Reshaping a nanobody against a bacterial deaminase-reductase domain protein

The surface this nanobody covers is made mostly of loops, rich in glycine and acidic residues, and of helices that carry aromatic side chains. It belongs to a bacterial bifunctional deaminase-reductase C-terminal domain-containing protein from Bacillales, and the sequence may be just one domain of it.

Target: MTMAGEAAVFLAVSLDGCIATRDDGVDWLNNVRGEGDNGYGAFYSTVDTVVMGRRTYDWMMEETDGEYPYEGKPGYVISEDRRRPTEHVSFTKSPVNLIQQLKRDGRRIWIVGGSLLIHSLLEAEEVDELILTMAPVILGDGIPLFYKSRVAQSFSLKSTRRYGDFVELHYLKEA

Starting nanobody: EVQLVESGGGVVQPGGSLRLSCVASRITKRFIAVAWYRQTPGNQRDWLATIFPGNIIQYADSVKGRFTVSRDNAKNTVYLQMNSLRPEDTALYYCRDSNHDYWGQGTLVTVSS

A model of the two together, with the target as the first chain:
Amino acid sequence: MTMAGEAAVFLAVSLDGCIATRDDGVDWLNNVRGEGDNGYGAFYSTVDTVVMGRRTYDWMMEETDGEYPYEGKPGYVISEDRRRPTEHVSFTKSPVNLIQQLKRDGRRIWIVGGSLLIHSLLEAEEVDELILTMAPVILGDGIPLFYKSRVAQSFSLKSTRRYGDFVELHYLKEA
Amino acid sequence: EVQLVESGGGVVQPGGSLRLSCVASRITKRFIAVAWYRQTPGNQRDWLATIFPGNIIQYADSVKGRFTVSRDNAKNTVYLQMNSLRPEDTALYYCRDSNHDYWGQGTLVTVSS
């Protein structure tokens, strides 16, 4: 008997469905009253593997002065460029094949972002969970979480949780 | 296991300032998200502020504008700078990493004349 892995999106979203300003900024989150870690620790403790796009990886490493922040959790970066693996991170071109292999290996996968990686995995129906922390902000012209898709999908609500002025929505993919 | 140690508490007059430190016991351990709390006798711990990856910082309304969180990755330290202290800020102050579900001993701040 094999226990299949699962892939989850966990991120903050504006009321108008955006994950960042057009310049990839997240400063709008600084103006929102949260509570504790807004559920981050509880989610993070379930994760054993991290997957992200190259732009997200580069941003993260710049913000952390080159220190990989997900210690103990191997990372995979989706990039067209060939790169040597680091101590923590491997590079690959094929996000769908990667996610499918990781699930066969029973991995609990956090799809960190960005929006284009998430879009690709949604189009392939490989996103099992959406854990969306809704911020009470309308960005107007931001980077959308959901792009126009040729694949309609339904999710079932597992739970909701309030963190100050945030509301977390936890959706599970329907079979 | 990473252990967070709070320090920098003391006695200060109203209107004064203190800087608290939260230090990881492991040299190379990177914090994920660090939150500051405080507790007065007989009450639950009150959340004050959290610093997340990417330096997103959120504050409780009661301290916004007076308290500032910052991070020094080279020292594995998160700071809580407390300005314009009031007697009601008297409490035991704690920090907590999102990866851990334990509380340290805290550091005591007393604001009195």

All structures and outcomes here are computed predictions about the interface, and none has been measured. Numbering runs sequentially along each chain, without an antibody scheme. Changes are always in the binder, and each variant is built on the running best and compared with it.

We begin with T to H at position 50 in CDR2 and S to T at position 98 in CDR3. T50 hydrogen-bonds to the backbone of target G36, while S98 hydrogen-bonds to target D37 and lies against D37 and Y40. Does this pair undermine what the starting design does well? Yes, predicted binding falls sharply, and the model cannot place the binder reliably. Histidine may be too bulky so near the target backbone, but the two effects cannot be separated.

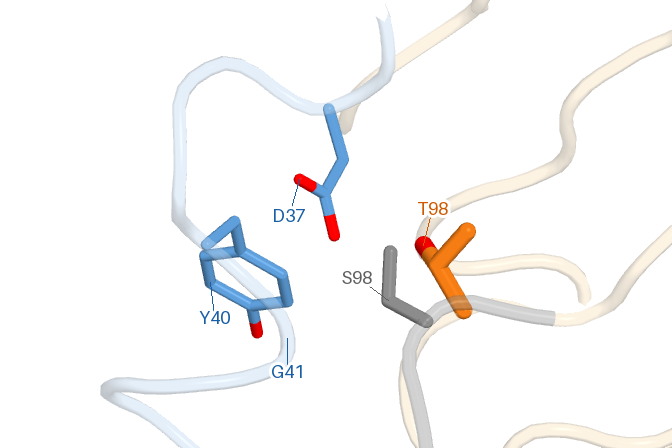
S to T at position 98 near target D37, Y40 and G41, with the old side chain gray, the new one orange and target residues blue. Only one of the repeated predictions is pictured each time, with dashes for its possible hydrogen bonds; the text follows the consensus of the predictions, so the two can differ.

Take G to N at position 54 in CDR2 and N to W at position 99 in CDR3. G54 only grazes target W59 and E63, and N99 rests on target Y44. Would this variant bind better or worse? Far worse, by prediction, with no trustworthy placement. The large tryptophan could crowd the helix carrying Y44, though either change may be responsible.

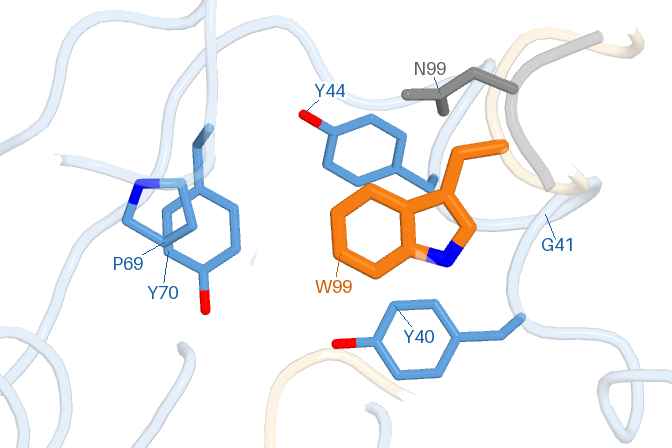
N to W at position 99, with target Y40, Y44, P69 and Y70.

In CDR2, F52 lies against target D37. Does F to I at position 52 make a better binder? No, a much worse one in the model, which settles on no convincing complex. Isoleucine is also hydrophobic, so the ring's flat shape or reach is probably what matters.

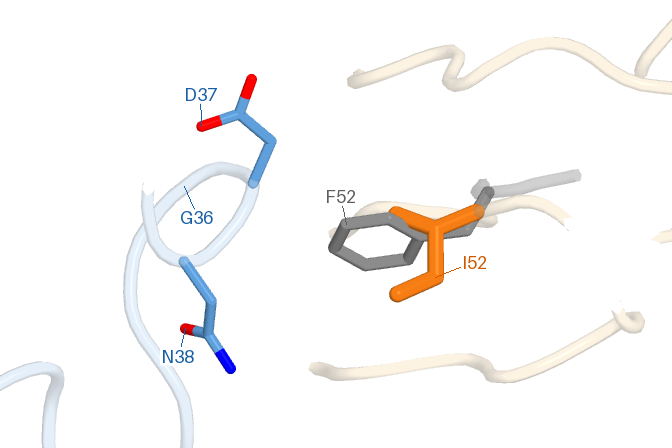
F to I at position 52, with target G36, D37 and N38.

Consider F to P at position 52, replacing the same ring beside target D37. Does it cost anything? Yes, a great deal of predicted binding is lost, and the placement is again uncertain. Proline lacks the aromatic face and also restricts the backbone, which may distort CDR2.

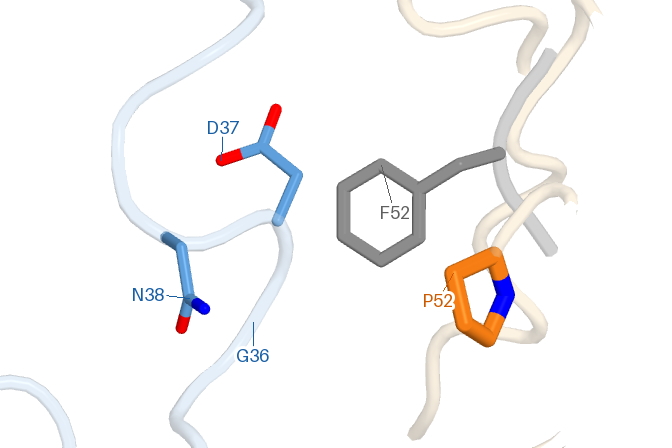
F to P at position 52, with target G36, D37 and N38.

Now combine S to H at position 98 with N to L at position 99. The serine hydrogen-bonds to target D37 and touches Y40, and the asparagine meets target Y44. Is this bad news for binding? Yes, predicted binding suffers. H98 keeps a hydrogen bond to D37 but contacts target G36 instead of Y40, while L99 stays on Y44. Losing the Y40 contact may matter, although neither change is tested alone.

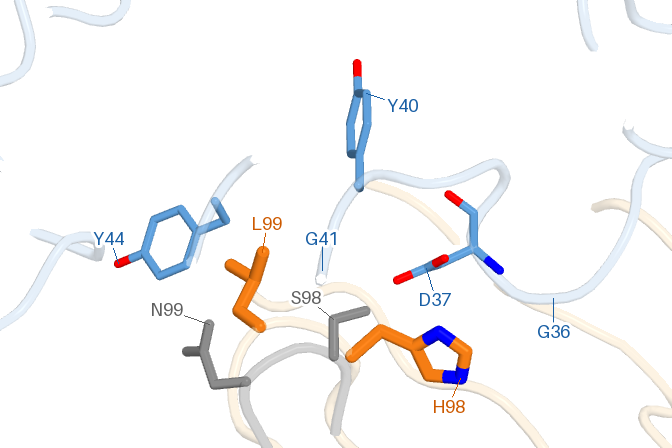
S to H at position 98 and N to L at position 99, with target G36, D37, Y40 and Y44.

The starting design still stands, with G54 just brushing target W59 and E63. Does G to R at position 54 undermine it? No, it builds on it in the prediction and becomes the running best. R54 lies along target V26 and W59 and hydrogen-bonds to the backbone of target D24. Arginine seems to fill unused space, its long stem covering nonpolar surface and its positive tip reaching an acidic loop.

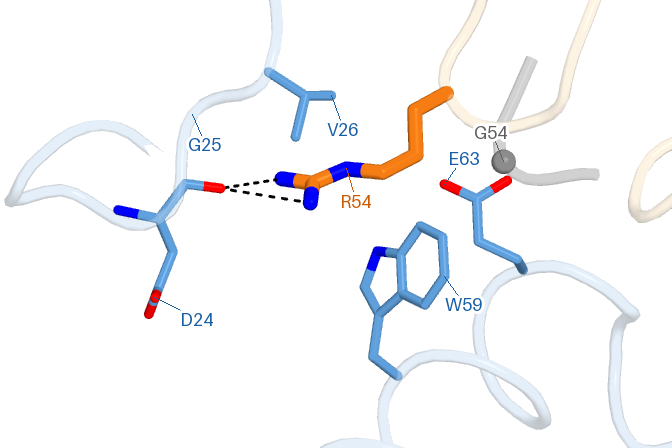
G to R at position 54, with target D24, V26, W59 and E63.

Try T to N at position 28 in CDR1 with F to Q at position 52. T28 touches target E67, and F52 touches target D37. Would this variant bind better or worse than the running best? Worse, the model says. N28 still meets E67, but Q52 leaves D37 and only skims target N38. Binder Q58 picks up target G34, while binder I56 loses target N30. The missing ring is the likelier cause, given the earlier results at position 52.

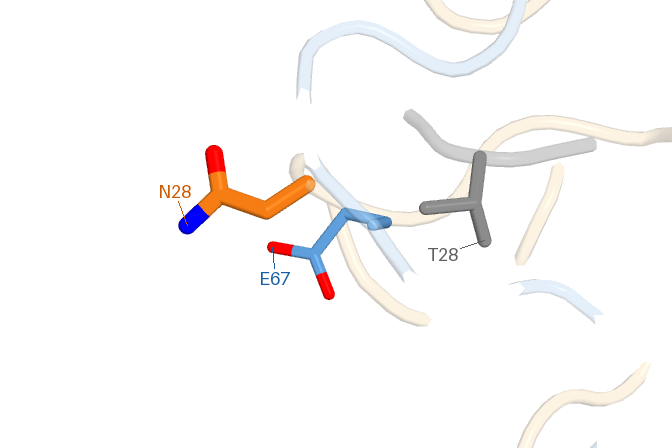
T to N at position 28 beside target E67, with the old binder overlaid on the new pose.

Binder N99 sits against target Y44. Does N to E at position 99 make a better binder? No, predicted binding is about the same, and the change is not kept. E99 still contacts Y44, so the position appears to accept a negative charge. Binder S98 loses its hydrogen bond to target D37, which suggests that bond is dispensable.

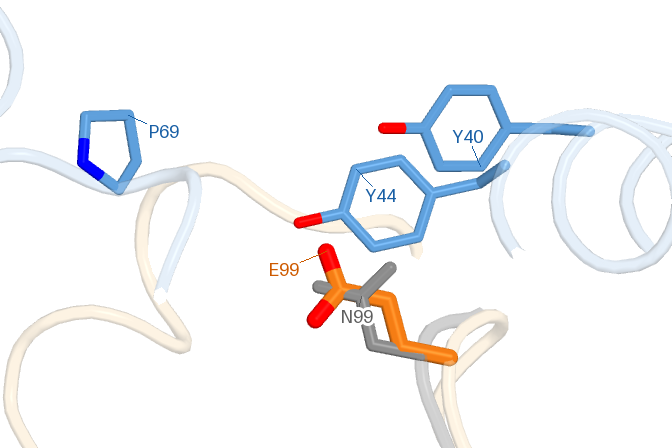
N to E at position 99, with target Y40, Y44 and P69.

Pair K to Y at position 29 in CDR1 with S to V at position 98. In the running best, K29 has no consistent partner, while S98 hydrogen-bonds to target D37 and touches Y40. Do these changes cost anything? No, the variant gains predicted binding, and both are carried forward. Y29 finds no consistent partner either, and V98 rests on D37 without the hydrogen bond. Binder A33 and N99 now reach Y40, although binder I56 loses target N30. A closer fit around Y40 could explain the gain, but neither change can be credited alone.

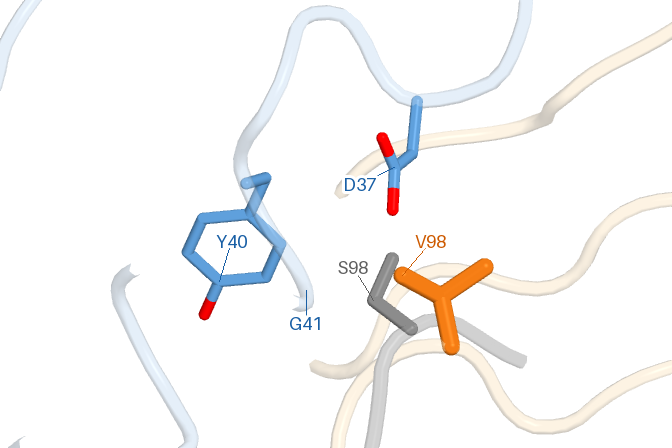
S to V at position 98, with target D37, Y40 and G41.

Next come Y to E at position 29 and F to S at position 31, both in CDR1. Y29 has no regular contact, whereas F31 spreads over target W59, M60, E63, T64 and P69. Is this bad news for binding? No, the prediction is neutral, and the running best stays. S31 makes no lasting contact, E29 sits near the like charge of target E71, and binder T28 leaves target E67. In possible compensation, binder I32 gains target P69 and Y70, and the backbone of binder R54 hydrogen-bonds to E63.

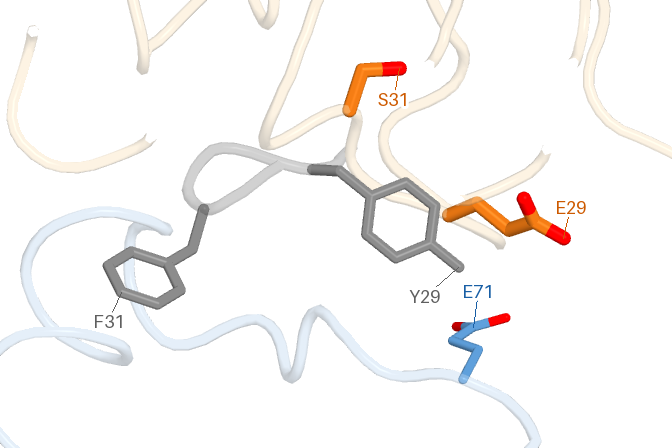
F to S at position 31 and Y to E at position 29, with target E71 and the old binder overlaid on the new pose.

At the end of CDR1, A33 touches target Y40. Does A to V at position 33 undermine the running best? No, predicted binding improves, and the valine is kept. V33 stays on Y40, probably covering the ring more fully. The rest of the loop adjusts: binder R30 hydrogen-bonds to the backbone of target T64 and touches E67, binder I32 meets target P69, and binder F31 lets go of target W59, M60 and T64.

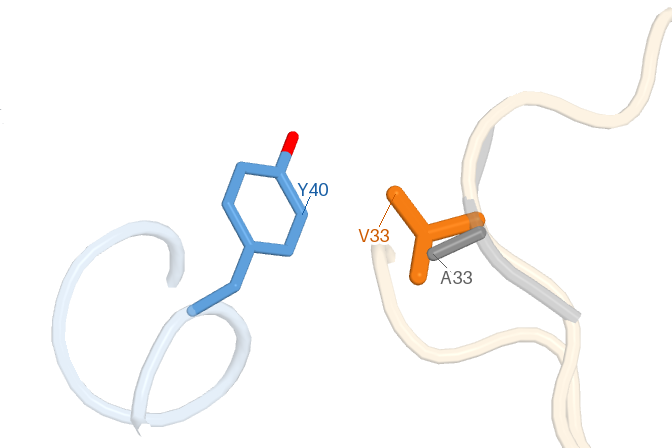
A to V at position 33, with target Y40.

Consider R to G at position 54 with V to L at position 98. R54 now forms a salt bridge and a hydrogen bond with target D24, covers V26 and W59, and bonds through its backbone to E63. V98 touches target D37 and Y40. Would this variant bind better or worse? Worse, as modelled. G54 retains only the E63 bond, while L98 keeps valine's partners. Contacts shift elsewhere too, with binder Q58 losing its hydrogen bond to target N38. Removing arginine is the likely cause, since adding it helped, though leucine may contribute.

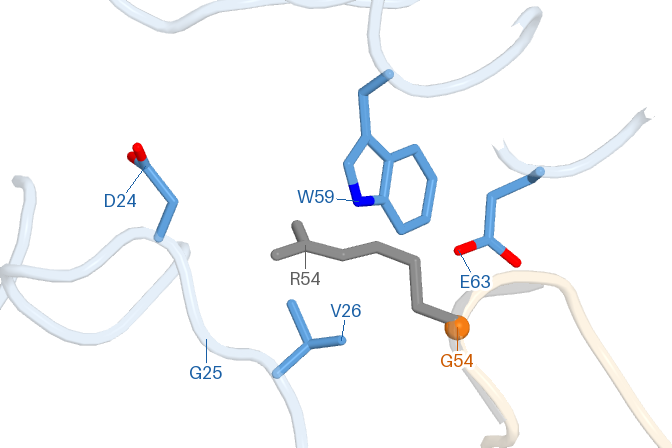
R to G at position 54, with target D24, V26, W59 and E63.

The running best now differs from the start at several sites, and F52 still lies on target D37. Does F to I at position 52 make a better binder in this setting? No, a worse one by prediction, though the drop is smaller than before. I52 has no stable contact, and binder Q58 trades its hydrogen bond to target N38 for one to the backbone of G34. New links from binder R30 to target D65 and binder N55 to target N30 apparently cannot replace the ring.

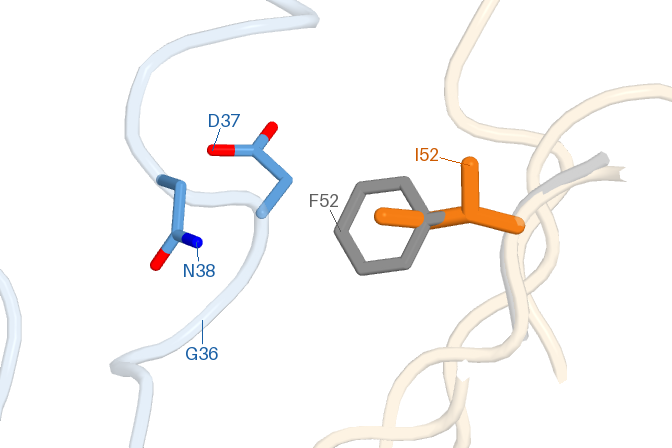
F to I at position 52 in the running best, with target G36, D37 and N38.

Binder F31 no longer holds any consistent contact. Does F to L at position 31 cost anything? No, predicted binding holds, and the running best is unchanged. L31 also stays clear of the target, which probably explains the tolerance. Binder H100 gains a hydrogen bond to the backbone of target E71, without evident benefit.

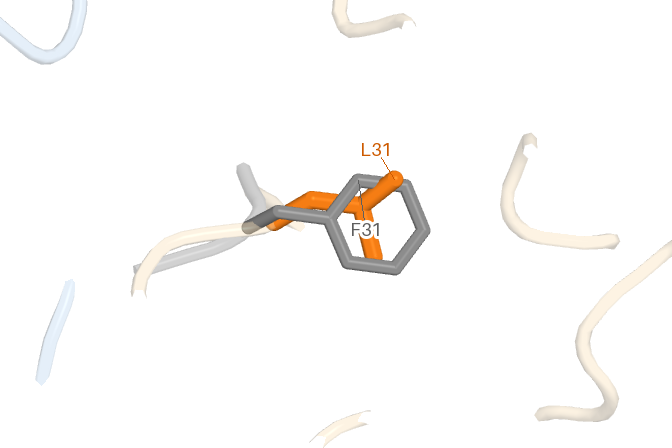
F to L at position 31, with no target residue close enough to draw.

Take F to W at position 52 and P to L at position 53, both in CDR2. F52 contacts target D37, and P53 contacts target W59. Is this bad news for binding? No, the modelled result is about even, and neither change is kept. W52 extends over target D37, N38 and Y40, and L53 remains on W59, but binder Q58 loses its hydrogen bond to N38. The result fits a need for an aromatic side chain at position 52.

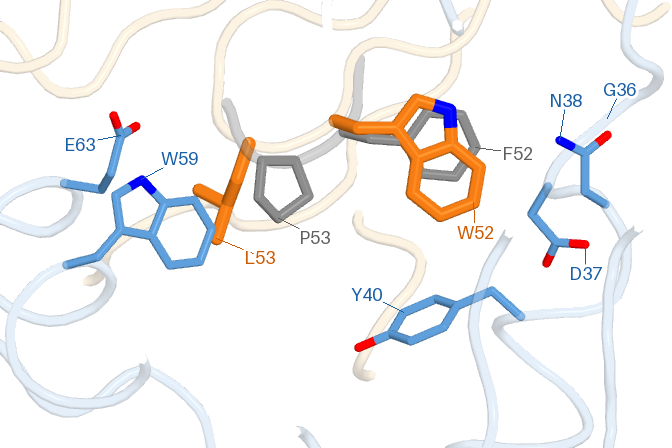
F to W at position 52 and P to L at position 53, with target D37, N38, Y40 and W59.

The best design overall carries K to Y at position 29, A to V at position 33, G to R at position 54 and S to V at position 98. It is predicted to bind far better than the start, with a confidently modelled interface.

Best design: EVQLVESGGGVVQPGGSLRLSCVASRITYRFIVVAWYRQTPGNQRDWLATIFPRNIIQYADSVKGRFTVSRDNAKNTVYLQMNSLRPEDTALYYCRDVNHDYWGQGTLVTVSS

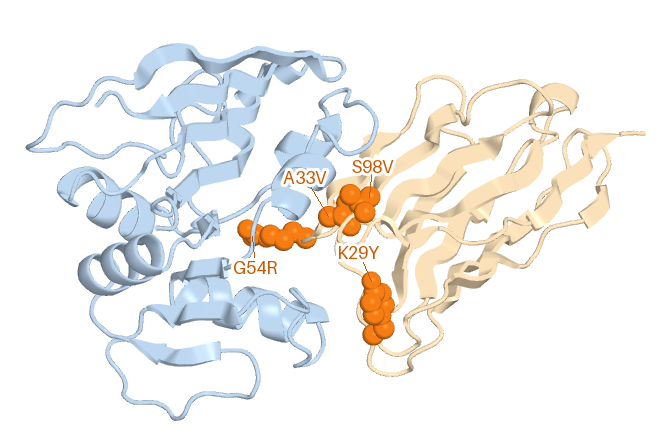
The whole final complex, with the target pale blue, the binder pale orange and side chains that differ from the start as orange spheres.

The predictions favor an aromatic ring at binder position 52 against target D37, and arginine at 54, reaching across target V26 and W59 to D24. They favor valine at 33 against target Y40, with valine at 98 alongside, although that one is supported only together with Y29.

Around these, the modelled interface relies on binder W47 and T50 along the target's G34 to G36 loop, binder I56, I57 and Q58 around target L29 and N30, and salt bridges from binder R26 to target E71 and binder R96 to target D37. The predictions leave some freedom at binder positions 29 and 31, and allow glutamate at 99. They argue against isoleucine, proline or glutamine at 52 and glycine at 54. Histidine at 50 or 98 and tryptophan at 99 also merit caution, though each lost predicted binding only in company with another change.